# A nanobody against Profftella ribosome-binding factor A

The starting design was a 120-residue nanobody that sat across helices and strands of Profftella ribosome-binding factor A.

Target sequence: MNQKKNTLERLSRIENQIQRDISEIIAFDIQNPIINIITITEVKITLDYSYAKIFFTTFNKDISIKNILDNLSKAKNYIRFKLSKKLHIHTLPILNFFYDNSIENAMMISKLIDGVLNKNTNN

Starting nanobody: EVQLAESGGGLVEPGGSLRLSCAASGRTIIDYSMGWGRQAPGKQRELVATITKAGLPIYVDSVKGRFTISRDNAKNTVYLQMNSLKPEDTAVYYCNAQRRDFFGNVTNSWGQGTQVTVSS

Predicted complex (target, then binder):
């Protein structure tokens, strides 16, 4: 019980540190406007630290998610290199980037249904 | 599963302040994005503030600059500081906890709610 709780807490601390470190790298070490508009929202890593999913969002609607992902794919070896200078763990994870629309959806979704149905067709 | 208990609601005059608390139990919140939703009578629940597991706060425009979300992982607690309250902020306020596993499955938990009334 205590070992499992401590392991989860340690894993979450490392994930949160990676989120902060990658956010810094994107803000200060990358001169690419397509990448600079993203916000890193979450990191999930495997228990052995070998693989990391990096979730991001953007509030800029002019640049397609596909274009952002293509640019991140080209930059990910450089991002991983810069991460190696900030992060002191035994295994440096392989990075993959994923679009995260969950916050945006949660803030937007609930507005649509009741106003139309109840107003016009409640008979 | 995580269980959430809100407190700190009440009656306040326009321009006033309240601080909501959300005590989590059953699981540590360190692996959760936390948030506050609100539901006015006859309206749908809307999420108004979130704070990611790494500590990034995000607000809807209607509360930005007036509300501040924060988390204290050591106390397993999330807060919403609400300043400059307006009658349109009147609602039941619900704490939200969202967890994503490595495989992409998402769970949401909601508390029972605390009433905030801004009376004029």
């Amino acid at each position: 019980m205590n070992q499992k709780k401590n392991t989860l807490e340690r894993l979450s601390r490392i994930e949160n540190q990676i989120q902060r470190d990658i956010s810094e790298i994107i803000a200060f070490d990358i001169q690419n406007p397509i990448i600079n508009i993203i916000t890193i929202t979450e990191v999930k890593i495997t228990l052995d630290y070998s693989y990391a999913k990096i979730f991001f969002t953007t509030f800029n609607k002019d640049i397609s998610i596909k274009n952002i992902l293509d640019n991140l794919s080209k930059a990910k070896n450089y991002i991983r290199f810069k991460l190696s200078k900030k992060l002191h763990i035994h295994t440096l994870p392989i990075l993959n980037f994923f679009y995260d629309n969950s916050i945006e959806n949660a803030m937007m979704i609930s507005k649509l249904i009741d106003g139309v149905l109840n107003k016009n067709t409640n008979n | 599963e995580v269980q959430l208990a809100e407190s700190g609601g009440g009656l306040v005059e326009p321009g006033g302040s309240l601080r909501l608390s959300c005590a989590a139990s059953g699981r540590t919140i360190i692996d959760y994005s936390m948030g506050w939703g609100r539901q006015a009578p006859g309206k749908q629940r809307e999420l108004v503030a979130t704070i990611t597991k790494a500590g990034l706060p995000i607000y809807v425009d209607s509360v930005k600059g007036r509300f501040t979300i924060s988390r204290d992982n050591a106390k397993n607690t999330v807060y919403l500081q609400m300043n400059s309250l307006k009658p349109e902020d009147t609602a039941v306020y619900y704490c939200n906890a969202q967890r994503r596993d490595f495989f992409g499955n998402v769970t949401n938990s909601w508390g029972q709610g605390t009433q905030v009334t801004v009376s004029s």

Numbering runs sequentially along each chain, without an antibody scheme. CDR1 lay against the target helix carrying Glu9, Ser12 and Arg13, and CDR2 reached its Glu15, Asn16 and Gln19. CDR3 covered the strands around target Lys44, while framework Leu47 and Val60 rested on target Met107.

All structures and effects here came from prediction, and real binding may differ. Each mutant was compared with the reference, meaning the best design up to that point.

## The CDR3 tip and CDR1

Changing binder Phe103 to Thr didn't move predicted binding. Both side chains only grazed target Lys53, so the aromatic ring apparently contributed little. The starting design remained the reference.

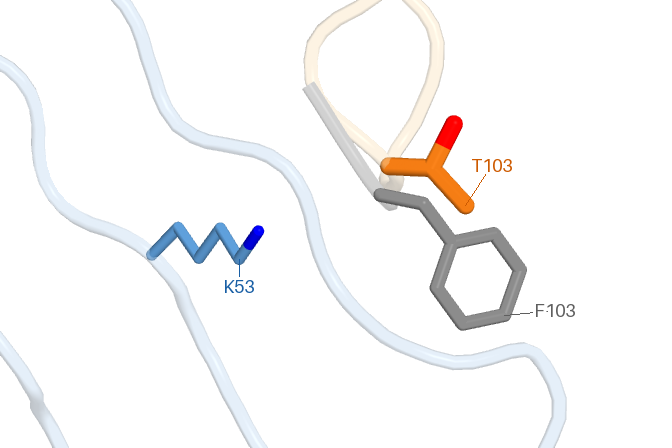
Phe103 to Thr beside target Lys53, with the old side chain gray, the new one orange and target residues blue. Only one of the repeated predictions is pictured each time, with dashes for its possible hydrogen bonds; the text counts only contacts that most of the models share.

Thr28 to Pro with Ser33 to Arg, both in CDR1, left the modelled hold tighter. Neither original residue had a steady contact. Pro28 now packed on target Lys5 and Glu9, while Arg33 formed a salt bridge with target Asp100, hydrogen-bonded to Ser102 and lay against Ile103. Arginine's length plausibly let it span a gap that serine could not, though either mutation might have driven the gain. This became the reference.

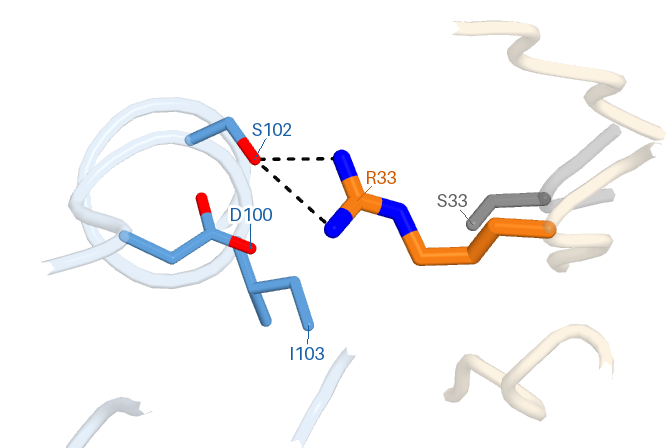
Ser33 to Arg, with target Asp100, Ser102 and Ile103.

Once CDR3's Asp101 was changed to Ser, the binder was expected to grip more tightly. Either residue merely brushed target Lys44, so the contacts offered no explanation. Ser101 was carried forward.

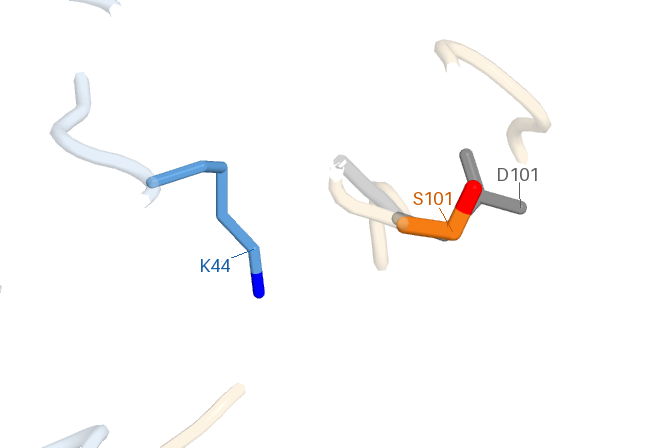
Asp101 to Ser near target Lys44.

The Phe102 to Asp mutant was predicted to bind less tightly. This CDR3 phenylalanine had packed on target Lys44, Ile45, Thr46, Tyr51 and Lys53, with a backbone hydrogen bond to that Lys53. Aspartate kept no steady contact, the pose shifted, and binder Ile30 left target Ser12 and Arg13. Despite its lysines, this patch seemed to need a broad nonpolar surface more than an opposite charge. Phe102 stayed.

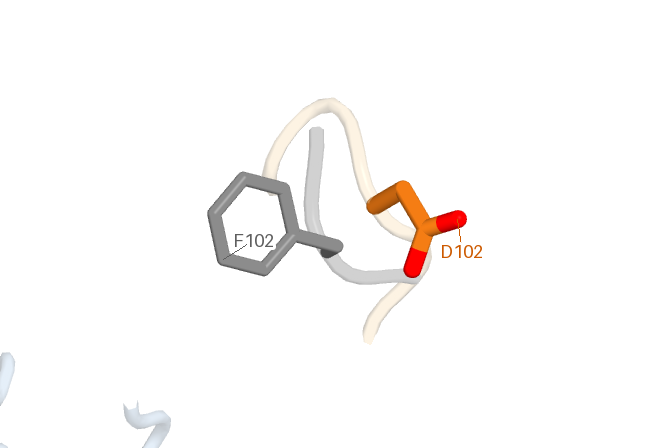
Phe102 to Asp, with the old binder laid onto the new pose and no target residue close enough to draw.

## Around target Lys44 and Ile103

Asp31 to Ile in CDR1, together with Ile58 to Arg in CDR2, impaired predicted binding. Asp31 had hydrogen-bonded to target Ser12 and formed a salt bridge with Lys44, despite sitting near the like-charged Glu15. Isoleucine traded these for packing on target Leu8. Arg58 kept target Phe59 and Ile103 but lost Met107. Either loss could have mattered, and both mutations were dropped.

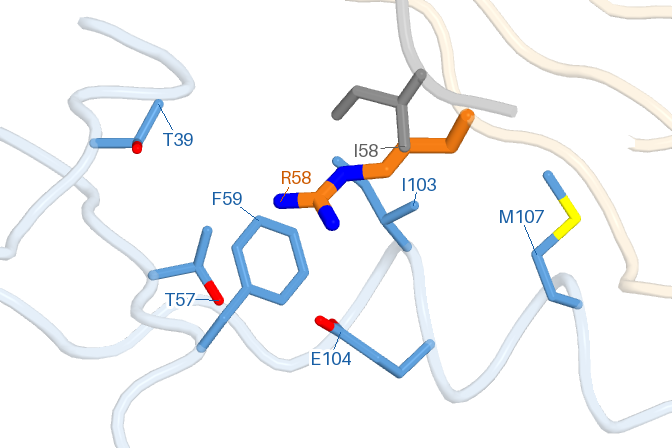
Ile58 to Arg among target Thr39, Thr57, Phe59, Ile103, Glu104 and Met107.

Taking binder Ser101 to Gly loosened the computed hold. Glycine also just skimmed target Lys44, but elsewhere binder Ile30 lost its backbone hydrogen bond to target Asn16, and binder Thr50 came off target Ile103. Extra flexibility in CDR3 was a possible cause. Serine was retained.

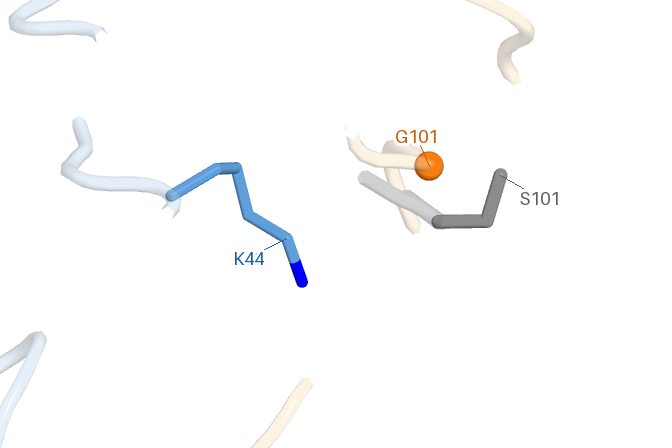
Ser101 to Gly near target Lys44.

With Asp31 changed to Glu, the binder was expected to grip more loosely. The charge was the same, yet the links to target Ser12 and Lys44 vanished, leaving only glancing contact with Leu8, Glu9 and Ser12 in a shifted pose. One extra methylene apparently put the carboxylate out of register, and the reference stood.

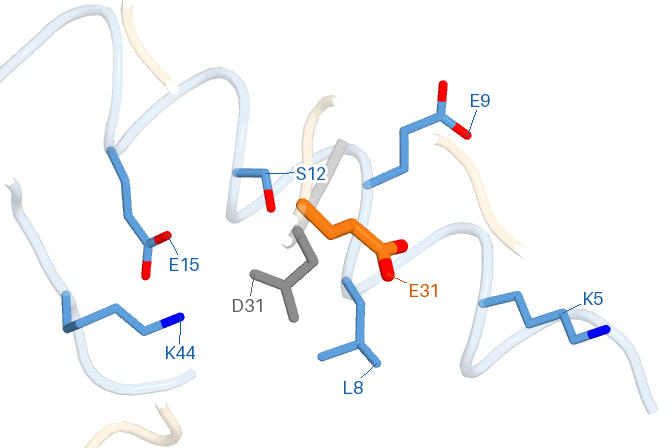
Asp31 to Glu, with target Lys5, Leu8, Glu9, Ser12, Glu15 and Lys44.

The mutant combining Asp31 to Leu and Ile58 to Trp was predicted to bind far less tightly. Leu31 packed on target Leu8 in place of aspartate's polar bonds. Trp58 held target Ile103 but lost Phe59 and Met107, and the pose moved. The indole may have been too bulky, although its effect could not be separated from that of losing Asp31. Neither mutation was kept.

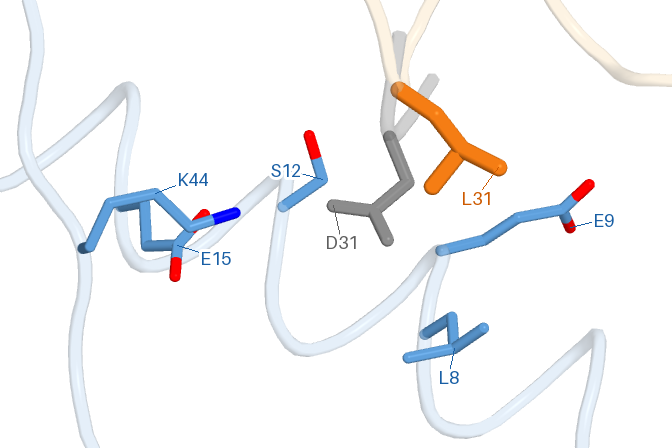
Asp31 to Leu, with target Leu8, Glu9, Ser12, Glu15 and Lys44.

## CDR1 at target Glu9

Binder Pro28 to Arg badly impaired predicted binding. Arginine replaced proline's packing on target Glu9 with a salt bridge, but binder Leu47 lost target Ala106 and binder Thr50 lost Met107. An exposed salt bridge often gains little over solvation, and proline's rigidity may have helped seat the loop. Pro28 stayed.

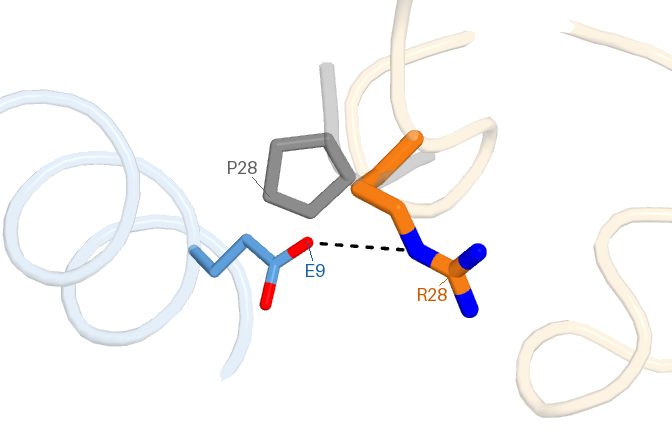
Pro28 to Arg beside target Glu9.

Pro28 to His, paired with Tyr59 to Met in CDR2, left the modelled hold looser. Histidine hardly reached target Glu9, and Met59 lost tyrosine's faint contact with target Met107. Binder Leu47 and Thr50 again lost their packing. That fitted a structural role for proline, though Met59 might have shared the blame. The reference was unchanged.

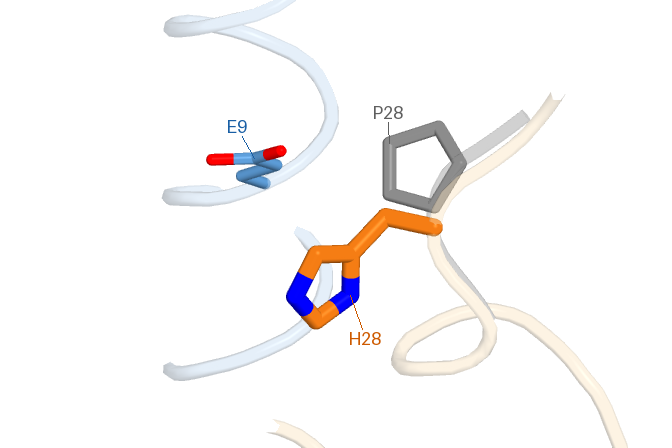
Pro28 to His beside target Glu9.

## The target strands and the Ser102 helix

Once Ile58 went to Phe and Phe102 to Glu, the binder was expected to grip far more loosely. Phe58 packed on target Thr41, Thr57, Phe59 and Ile103 but gave up Met107. Glu102 only grazed target Lys53, abandoning the ring's packing and the backbone hydrogen bond. Given the earlier aspartate result, position 102 probably contributed to the drop. Both mutations were discarded.

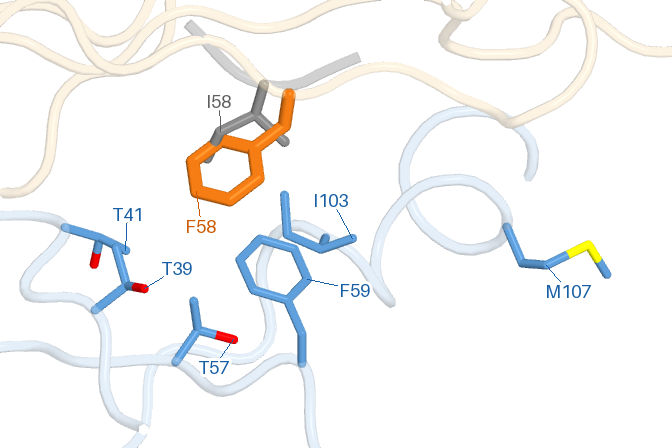
Ile58 to Phe among target Thr39, Thr41, Thr57, Phe59, Ile103 and Met107.

The CDR3 mutant carrying Gln98 to Tyr and Asn108 to Asp was predicted to bind more tightly. Tyr98 packed on target Ser102, which glutamine had scarcely reached, while position 108 had no steady contact before or after. The ring offered the more visible explanation, but neither mutation was tested alone. Binder Ile30 lost its hydrogen bond to target Asn16 here too, suggesting that bond was dispensable. This became the reference.

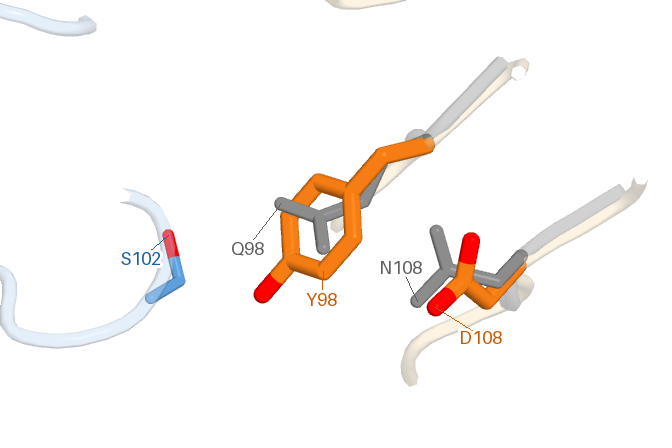
Gln98 to Tyr and Asn108 to Asp, with target Ser102.

Binder Ile58 to Val with Arg100 to Lys weakened predicted binding. Valine kept target Ile103 and Met107 and also touched Phe59. Lys100 preserved the backbone hydrogen bond to target Lys44 but lost arginine's salt bridges to Glu42 and Asp100 and its packing on Phe55. This hinted that the broad, flat guanidinium mattered beyond its charge. Neither mutation was adopted.

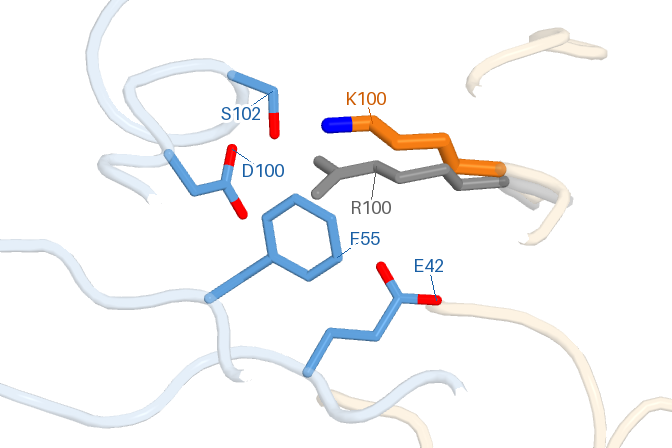
Arg100 to Lys, with target Glu42, Phe55, Asp100 and Ser102.

## CDR2 and its neighbours

Binder Arg33 to Lys plus Thr52 to Arg left the computed hold much looser. Arg33 had been hydrogen-bonding to target Ser102 and packing on Ile103, whereas lysine only brushed Ser102. Arg52 gave up threonine's packing on target Thr41 and bonded to Asp100 and Ser102 instead. The pose shifted, and binder Leu47 came off target Ala106 and Met107. Reaching that polar patch from position 52 may have cost the framework its seat, so the reference stood.

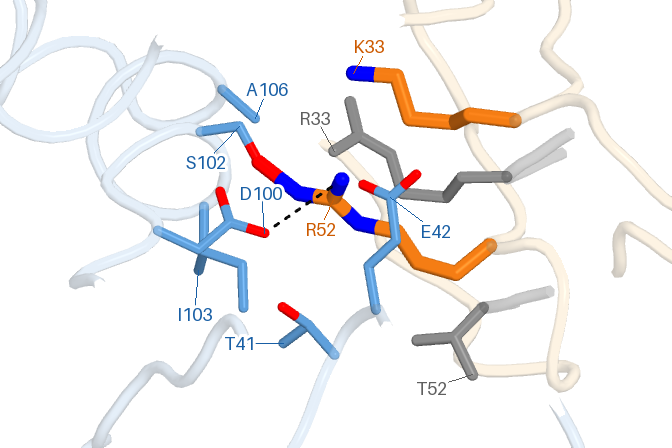
Thr52 to Arg and Arg33 to Lys, with target Thr41, Glu42, Asp100, Ser102, Ile103 and Ala106.

With Ala54 changed to Tyr, the binder was expected to grip much more loosely. Alanine had nestled against target Asn16 and Gln19, with a backbone hydrogen bond to Arg20. Tyrosine lost that bond but added packing on target Thr41 and Glu42 and a hydrogen bond to the Val43 backbone. Meanwhile, binder Pro28 lost target Glu9, and Ile30 lost Ser12 and Arg13. The ring probably wedged CDR1 away from the helix, and alanine was retained.

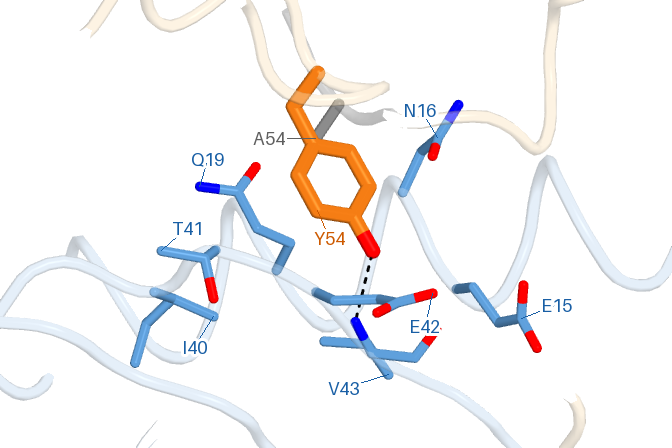
Ala54 to Tyr, with target Glu15, Asn16, Gln19 and Ile40 through Val43.

## The whole interface

The best design carried Thr28 to Pro, Ser33 to Arg, Gln98 to Tyr, Asp101 to Ser and Asn108 to Asp. It was predicted to bind far better than the start, with a confidently modelled interface.

Final nanobody: EVQLAESGGGLVEPGGSLRLSCAASGRPIIDYRMGWGRQAPGKQRELVATITKAGLPIYVDSVKGRFTISRDNAKNTVYLQMNSLKPEDTAVYYCNAYRRSFFGNVTDSWGQGTQVTVSS

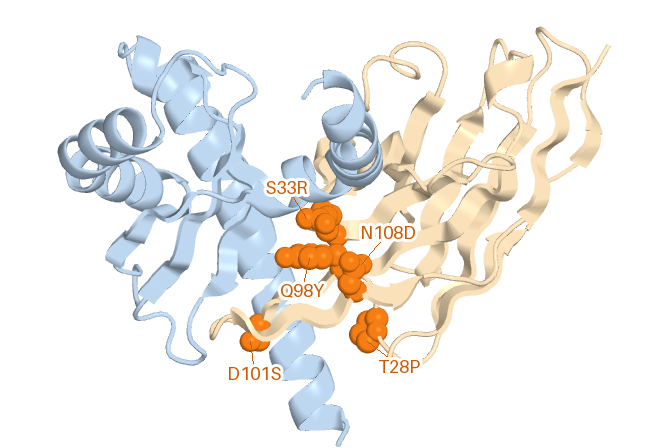
The final complex, with the target pale blue, the binder pale orange and the side chains that differ from the start as orange spheres.

Along the target's Glu9 helix, the predictions favored rigid Pro28, hydrophobic Ile30 and a small residue at binder position 54, with binder Lys53 pairing with target Glu15. Short, acidic Asp31 suited target Ser12 and Lys44. On the strands, they favored the binder's aromatic Phe102 over target Lys44 to Thr46, and its Arg100 bridging target Glu42 and Asp100.

Near target Ser102, the preferred design used Arg33 and Tyr98, each introduced alongside another mutation. The binder's aliphatic Leu47, Ile58 and Val60 covered the patch formed by target Ile103, Ala106 and Met107. Serine was preferred at binder position 101 for unclear reasons.

The predictions argued against acids at binder position 102, bulk at 54, and replacing Pro28 or Asp31. Less certainly, they disfavored lysine at 33 or 100 and large residues at 52 or 58. A new salt bridge or extra packing was a poor trade when it came with lost contacts elsewhere.